The surface covered by the nanobody was a largely helical face of an AraC-like ligand binding domain-containing protein from Acinetobacter, where leucines and phenylalanines lay among small polar and acidic side chains. Structures and effects on binding were all computational predictions, and none was measured.

Target sequence: MQESANYLHFKELGGLELLKAQFQRKQFSKHAHEGYCIGVIEDGAQSFYRSGKLHIAPKGDIILVNADEIHTGSSAVETGWKYRAIYPTPEMILDLSRDFFTTKNAVPWFSDAVIHDLGLARQLVFLFDLFEQGEDTLLKESLYLTTLARLIYCYGRAKLSPINTPEMRKKLN

Starting nanobody: EVQLVESGGGLVQAGESLRLSCAASGSVEGVWFMGWYRQPPGKQREGVAAIFFTSRTKYAESVKGRFAISKANAKNTVYLQMNSLRPEDTAVYYCKVLEWYTEYWGQGTQVTVSS

Predicted structure:
């Protein structure tokens, strides 16, 4: 199995990144990144630590890592894993998060690291396909925002955003 | 199955207004996206405006400030108010809806803007 990773960058979506990757023996030590990771396992199974626990995501499951959250990544099976994921930053989703939380500068925190939700997983796969192949910008933007809203509504909890710093409060006032 | 009925097209002079409507019927409970697209003569179809989620809207840059999309929830009807029309707005206008993952298109309505 050949390992690969391909990143796509979408200026029309505020610089959103999409990863399309497959790995077998690759291991990711503890790390964090600015954006959330919202992904779907499309083949194989992934193992990862998040929030002090080991999680296993088989094919068809959604993986979630919070912004700036320390996590790992490795294969849960000998054949590896294949997935696609997007990395929205807290800033990218802040306005949308205001629809769901009473604290104005709150962003979502996803307590579940692996969720089994076939409908939402299909919606994410459709979204990823639109990002890679679709030319319909209105539909891409609409589905992206709708999918984030559904994820936040169903699985998100309020968390104080890093954007809620003293510097950021001055800008928002 | 979703059925779409488009209306409101016609011939107008530059600077005038038209209002298009698209009524969706049938299995409409899963409809989450309604949009207007247009195909100018000799060109590919392009997006114009969409309304999705609860009431969020998006517009193509070429029509911002001139066109407005709105929805009548009780009728599952979307409207496109087209103001300050220009000859380059001449096209067949199509309604598109998504019921879950399935796309439905109207048959189109002609808009012709003469100078």
């Amino acid at each position: 199995m050949q390992e690969s990773a391909n990143y796509l960058h979408f200026k029309e979506l505020g610089g959103l990144e999409l990863l399309k990757a497959q790995f077998q023996r690759k291991q990711f030590s503890k790390h964090a990144h600015e954006g959330y990771c919202i992904g779907v396992i499309e083949d194989g199974a992934q193992s990862f630590y998040r929030s002090g626990k080991l999680h296993i995501a088989p094919k068809g499951d959604i993986i979630l890592v919070n912004a700036d959250e320390i996590h790992t990544g490795s294969s849960a099976v000998e054949t590896g894993w294949k997935y696609r994921a997007i990395y929205p930053t807290p800033e990218m989703i802040l306005d949308l998060s205001r629809d769901f939380f009473t604290t104005k500068n709150a962003v979502p925190w996803f307590s579940d690291a692996v969720i089994h939700d076939l409908g939402l997983a299909r919606q994410l796969v459709f979204l990823f396909d639109l990002f890679e192949q679709g030319e319909d910008t209105l539909l891409k933007e609409s589905l992206y925002l709708t999918t984030l809203a559904r994820l936040i509504y169903c699985y998100g909890r309020a968390k104080l955003s890093p954007i809620n710093t003293p510097e950021m409060r001055k800008k928002l006032n | 199955e979703v059925q779409l009925v488009e209306s409101g097209g016609g011939l107008v002079q530059a600077g005038e207004s038209l209002r298009l409507s698209c009524a969706a019927s049938g299995s409409v409970e899963g409809v989450w996206f309604m949009g207007w697209y247009r195909q100018p003569p000799g060109k590919q179809r392009e997006g114009v405006a969409a309304i999705f989620f609860t009431s969020r809207t998006k517009y193509a840059e070429s029509v911002k400030g001139r066109f407005a999309i709105s929805k009548a929830n009780a009728k599952n009807t979307v409207y496109l108010q087209m103001n300050s029309l220009r000859p380059e707005d001449t096209a067949v206008y199509y309604c598109k809806v998504l019921e879950w993952y399935t796309e439905y298109w109207g048959q189109g309505t002609q808009v012709t803007v003469s100078s």

Residues were numbered sequentially along each chain, without an antibody numbering scheme. Each variant was built on, and compared with, the best design so far, termed the reference. Substitutions always refer to the binder.

The first variant, A50D/K58L/Y101E, altered residues that lay against target L138, E141 and Q123/F126, respectively. The bottom line was poorer predicted binding. The pose shifted: D50 hydrogen-bonded to target S142, L58 reached L145, and E101 left F126 for a salt bridge with R122. The new polar bonds may not have repaid lost hydrophobic packing, including that of binder W32 and F33 on target L139.

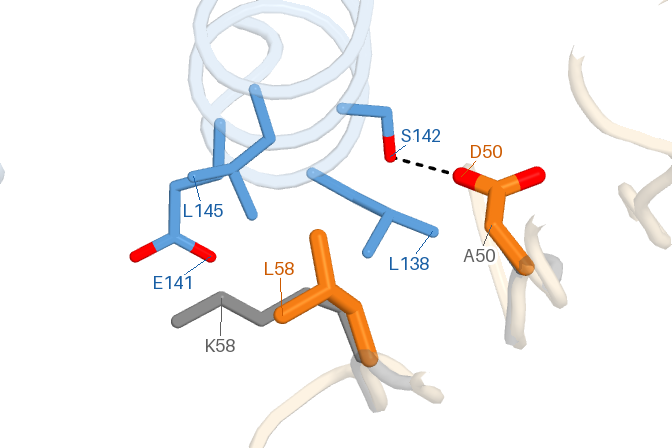
K58L and A50D beside target L138, E141, S142 and L145, with old side chains gray, new ones orange and target residues blue. In every panel, a dashed line is a polar contact in that particular model; the text goes by what most predictions agree on, which may be fewer bonds.

In F33W/Y59R/K96A, binder F33 had rested on target L139 and S142, Y59 had grazed L138, and K96 had formed a salt bridge with D136. Predicted binding suffered greatly, and the complex could not be placed reliably. Crowding by tryptophan and loss of the charge pair were both plausible causes.

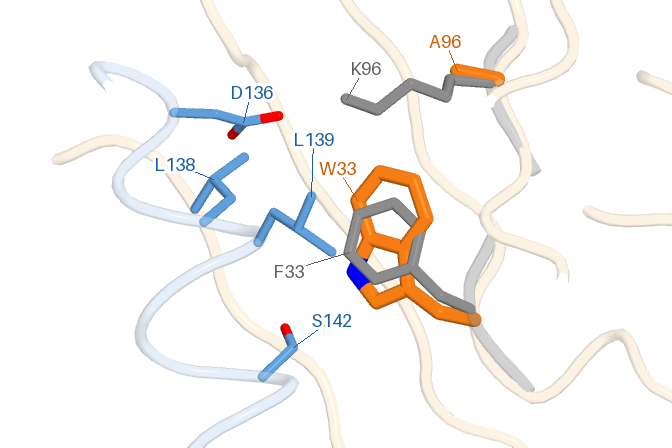
F33W and K96A near target D136, L138, L139 and S142.

W32L/Y101F replaced a tryptophan spanning target L139, S142, L143 and T146, and a tyrosine against Q123 and F126. The computed verdict was strongly detrimental. No dependable pose emerged, so the cause was uncertain, although this starting interface may have relied on the broad tryptophan ring.

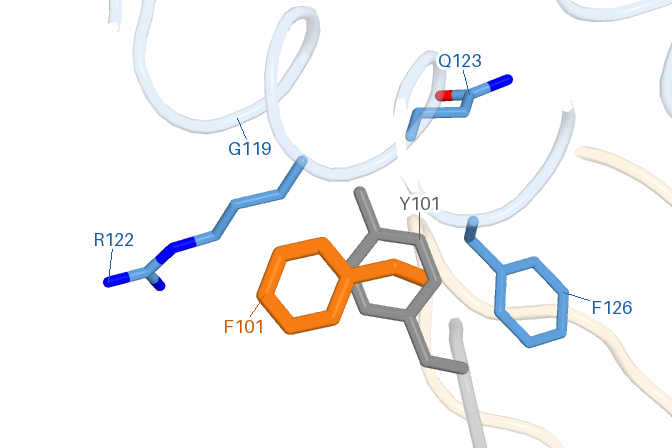
Y101F near target R122, Q123 and F126.

F53I/T54L/R56K changed CDR2, where F53 had touched target F100 and A149, T54 had no stable partner, and R56 had paired with D99. In short, much better binding was likely, and the variant became the reference. All three new side chains met target F100, while I53 also reached T146, K56 stayed beside D99, and the L54 backbone hydrogen-bonded to E167. Fuller burial of the exposed phenylalanine probably helped, though no substitution could be credited alone.

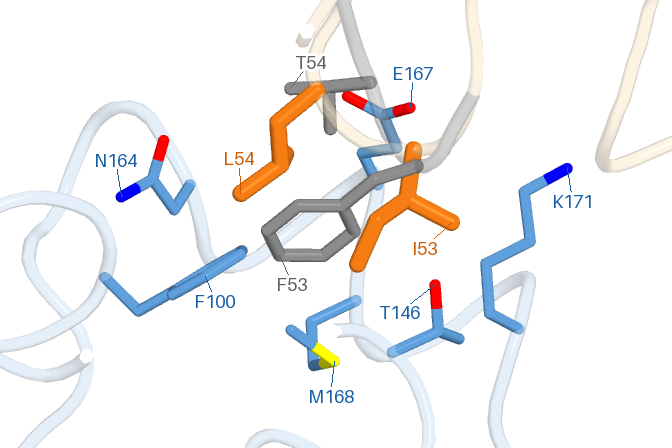
F53I and T54L near target F100, T146 and E167.

A50L/F52Y enlarged binder residues lying on target L138 and on S142/L145, respectively. In the modelled complex, the variant bound less favorably than the reference. L50 found no additional partner and Y52 lost L145, suggesting that extra bulk or a hydroxyl fitted poorly here.

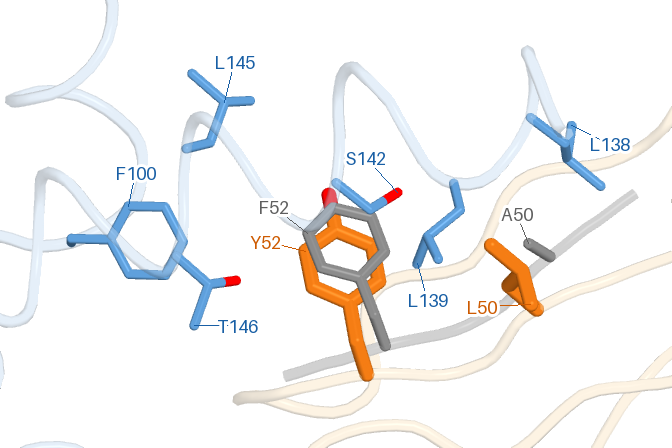
F52Y and A50L near target L138, S142 and L145.

I53P/L98R replaced an isoleucine against target F100 and T146 and a leucine against F126 and L139. With these substitutions present, the binder's hold was expected to loosen. P53 lost F100, R98 lost F126, and binder Y101 left Q123. Proline's short reach and arginine's charge were probably ill suited to these aromatic surfaces.

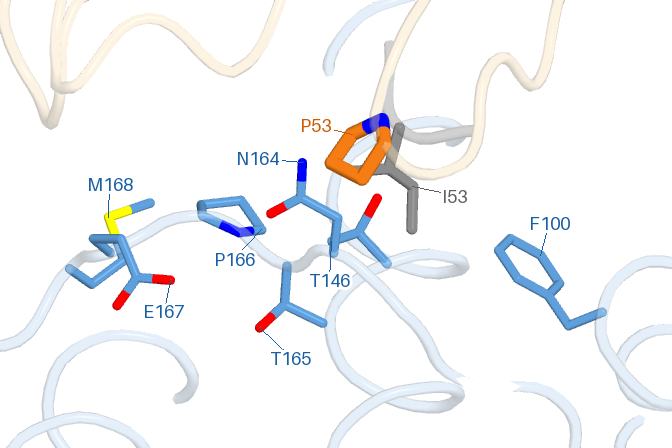
I53P near target F100 and T146.

In F52T/K56R, the original binder residues had contacted target S142/L145 and D99/F100, respectively. The net result was poorer predicted binding. R56 formed salt bridges with target D95 and D99, but T52 lost L145 and neither R56 nor I53 touched F100. The added charge pairing apparently did not offset the thinner nonpolar cover.

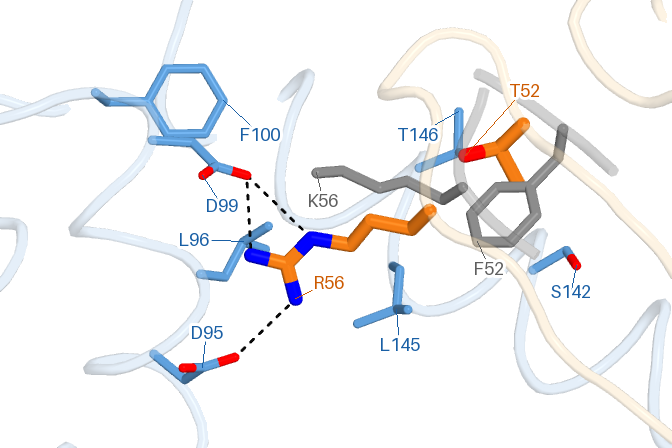
K56R and F52T near target D95, D99, F100 and L145.

F52I/L54G/E99R altered binder F52, on target S142 and L145; L54, on F100 and bonded to E167; and E99, which had no consistent partner. Computed binding suffered. I52 kept both contacts, whereas G54 and R99 made none that lasted. Removing the leucine may have mattered in this setting, but its effect was not separated from that of the charge reversal.

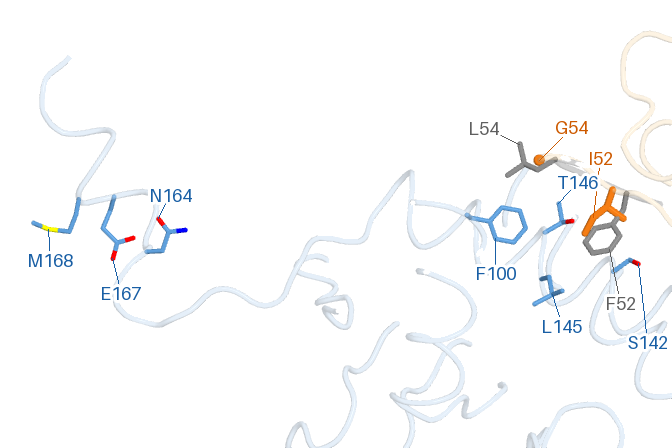
F52I and L54G near target F100, S142, L145 and E167.

F52I/K58L paired the same change to binder F52 with replacement of a lysine lying against target E141. The predicted verdict was beneficial, and this variant became the reference. I52 kept only S142, L58 lay on E141 and S142, and binder W32 and Y37 gained target T146 and L138, respectively. Compact aliphatic side chains may have seated better on the helix. Each substitution had appeared in a less favorable variant, so its companions evidently mattered.

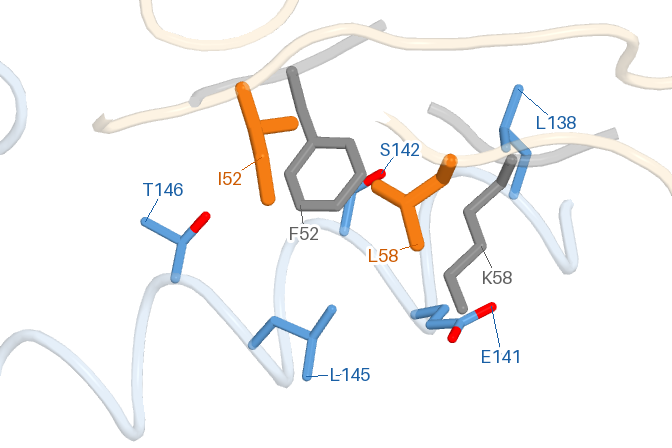
F52I and K58L near target E141, S142 and L145.

L98I/Y101L changed CDR3 residues resting on target L139 and on R122, Q123 and F126, respectively. In brief, no change in binding was likely, and the reference was kept. I98 retained L139 and L101 retained only F126, suggesting that nonpolar contact with these residues sufficed.

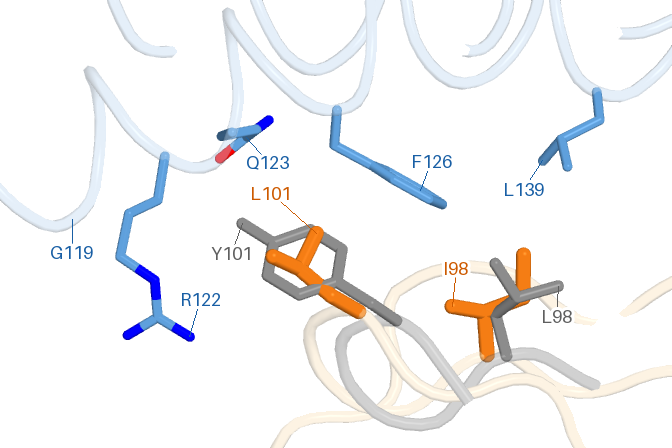
Y101L and L98I near target R122, Q123, F126 and L139.

In I53L/K56L/L98I, binder I53 had touched target F100 and T146, K56 had touched F100 and paired with D99, and L98 had touched L139. The modelled variant bound less favorably than the reference. L53 additionally reached target M168 and K171, but binder L54 lost F100, N164 and M168, and L56 could not form the salt bridge. Either loss was a likelier cause than the previously tolerated L98I.

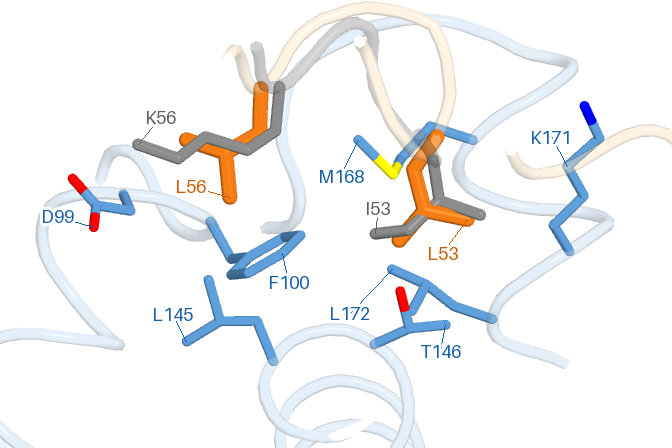
I53L and K56L near target D99, F100, M168 and K171.

F33Y/I53V/K96P affected binder contacts with target L139/S142, F100/T146 and D136, respectively. Given these substitutions, the hold was predicted to loosen greatly. The pose moved, Y33 lost L139, V53 lost F100, and P96 had no stable partner. Several anchors were probably weakened together; as before, positions 33 and 96 had changed in tandem and could not be judged separately.

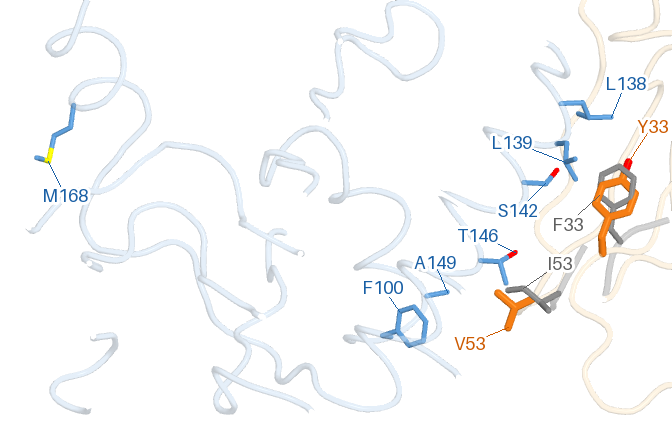
I53V and F33Y near target F100, L139, S142 and T146.

Y101F/E103L removed the hydroxyl from the ring on target R122, Q123 and F126, and replaced a glutamate that only brushed L139. On balance, predicted binding was unaffected. F101 kept the tyrosine's partners, and L103 settled on L139 as binder W32 and L98 left it, apparently an even exchange.

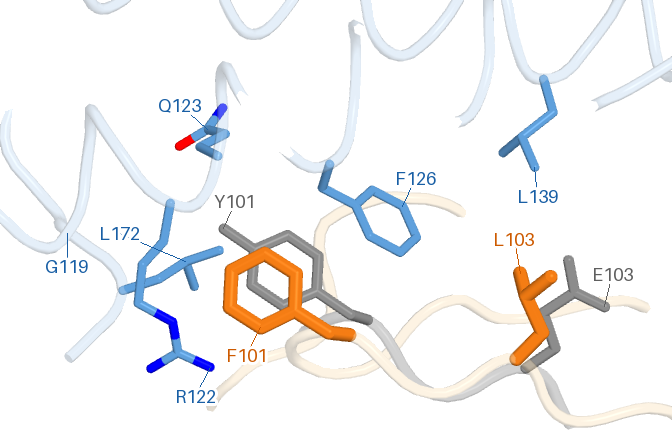
Y101F and E103L near target R122, Q123, F126 and L139.

W32T/I53T/L54G shrank three binder residues: W32 had covered target L139, S142, L143, T146 and L172; I53, F100 and T146; and L54, F100, N164 and M168. Binding suffered in the prediction. T32 and G54 made no lasting contact and T53 only a marginal one, probably leaving too much hydrophobic surface uncovered.

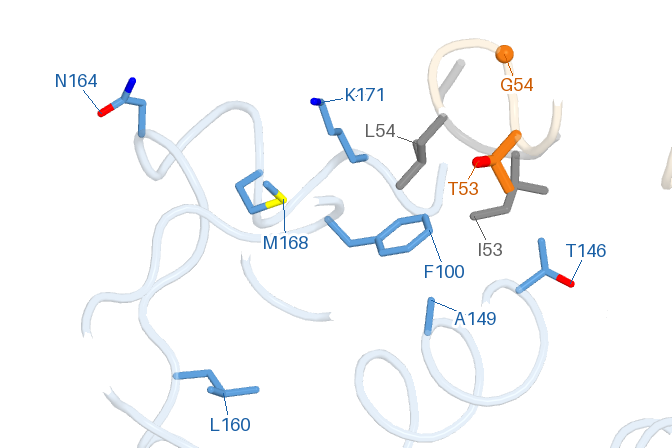
I53T and L54G near target F100, T146, N164 and M168.

L54G/W100E/Y101F removed the same leucine and altered binder W100, which lay on target K171, L172 and N173, and Y101, on R122, Q123 and F126. The computed verdict was inconsequential. G54 merely skimmed M168, E100 had no steady partner, and F101 kept its contacts. Binder I52 and L58 gained target L145, and binder K71 paired with E167, which may have compensated. The leucine at 54 was thus not indispensable.

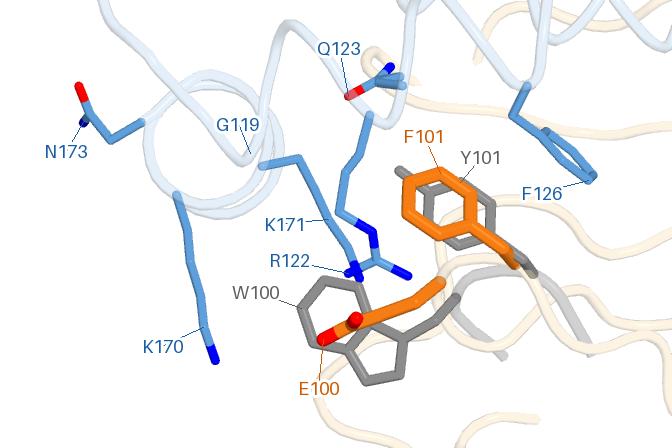
Y101F and W100E near target F126, K171 and N173.

In I53M/L54V/L58F, the original binder residues had lain on target F100/T146, F100/N164/M168 and E141/S142, respectively. Put briefly, worse binding was likely. M53 and F58 kept their partners, but V54 disengaged and binder Y37 lost target L138. Altered side-chain shapes may have disturbed the seating of CDR2.

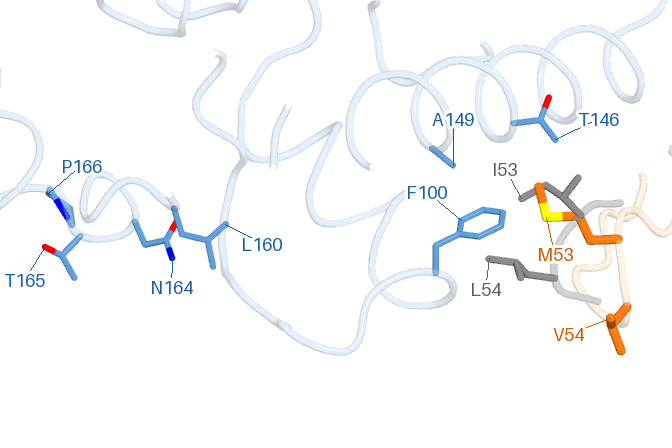
I53M and L54V near target F100, T146 and N164.

W32L/Y101F was then tested on the current reference, where W32 spanned target L139, S142, L143, T146 and L172, and Y101 met R122, Q123 and F126. In the model, it bound about as favorably as the reference. L32 kept only L143, F101 retained its partners, and binder F33 gained target L138 and L143. The same pair had been far more damaging in the starting design, so the revised CDR2 had probably reduced dependence on the tryptophan.

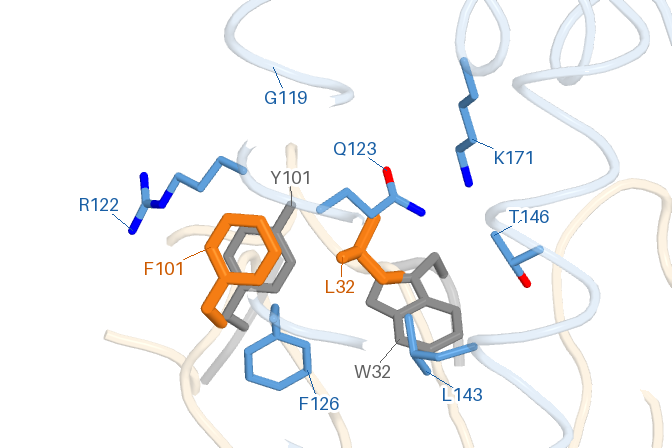
Y101F and W32L near target Q123, F126, L143 and T146.

I53F/L58F/Y101F placed phenylalanines where binder residues had contacted target F100/T146, E141/S142 and R122/Q123/F126, respectively. With these present, the hold was expected to loosen. Those contacts persisted and F58 added L145, but binder Y37 lost target L138 and L54 lost M168. Because Y101F had been tolerated in other variants of this reference, the bulkier CDR2 rings were the likelier cause.

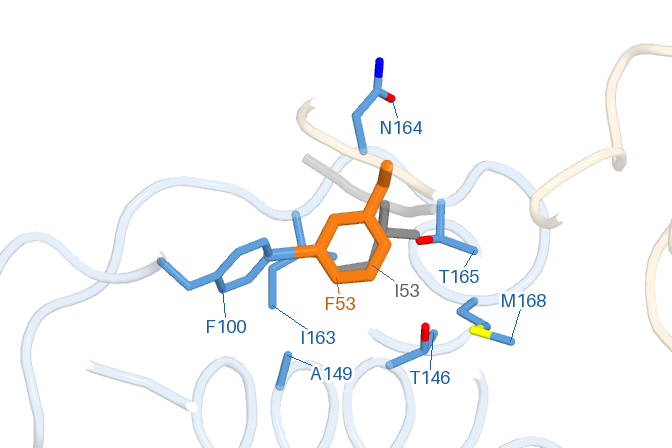
I53F near target F100, T146 and M168.

The best design overall carried F52I/F53I/T54L/R56K/K58L. It was predicted to bind far better than the starting nanobody, with a confidently modelled interface.

Final sequence: EVQLVESGGGLVQAGESLRLSCAASGSVEGVWFMGWYRQPPGKQREGVAAIIILSKTLYAESVKGRFAISKANAKNTVYLQMNSLRPEDTAVYYCKVLEWYTEYWGQGTQVTVSS

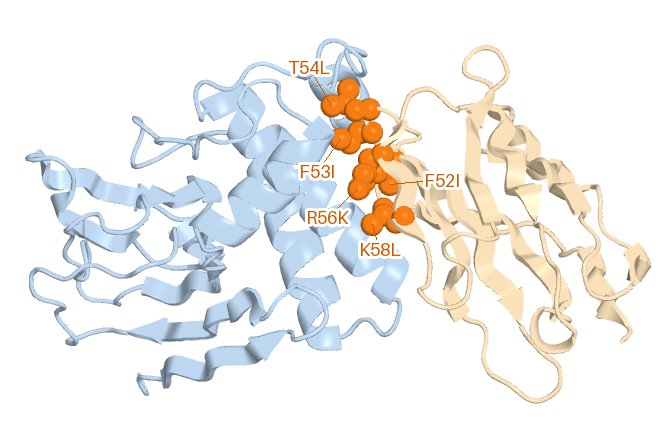
The final complex, with the target pale blue, the binder pale orange and the side chains that differ from the start as orange spheres.

The predictions favored medium-sized aliphatic side chains in CDR2: isoleucine at 53 and leucine at 54 over target F100, and isoleucine at 52 with leucine at 58 along the helix bearing E141 and S142. They also favored retaining binder K56 beside target D99, K96 and Y37 at D136, F33 on L139, and a small residue at 50 against L138, although these preferences all came from combined substitutions or from contacts alone. Binder positions 98 and 101 accepted alternative hydrophobic residues over target L139 and F126, and W32 could give way to leucine once CDR2 had been revised. The changes to avoid, by these predictions, were polar or charged residues on the hydrophobic patches, phenylalanine at 58, replacement of I53, joint alteration of F33 and K96, and new salt bridges gained at the expense of nonpolar packing.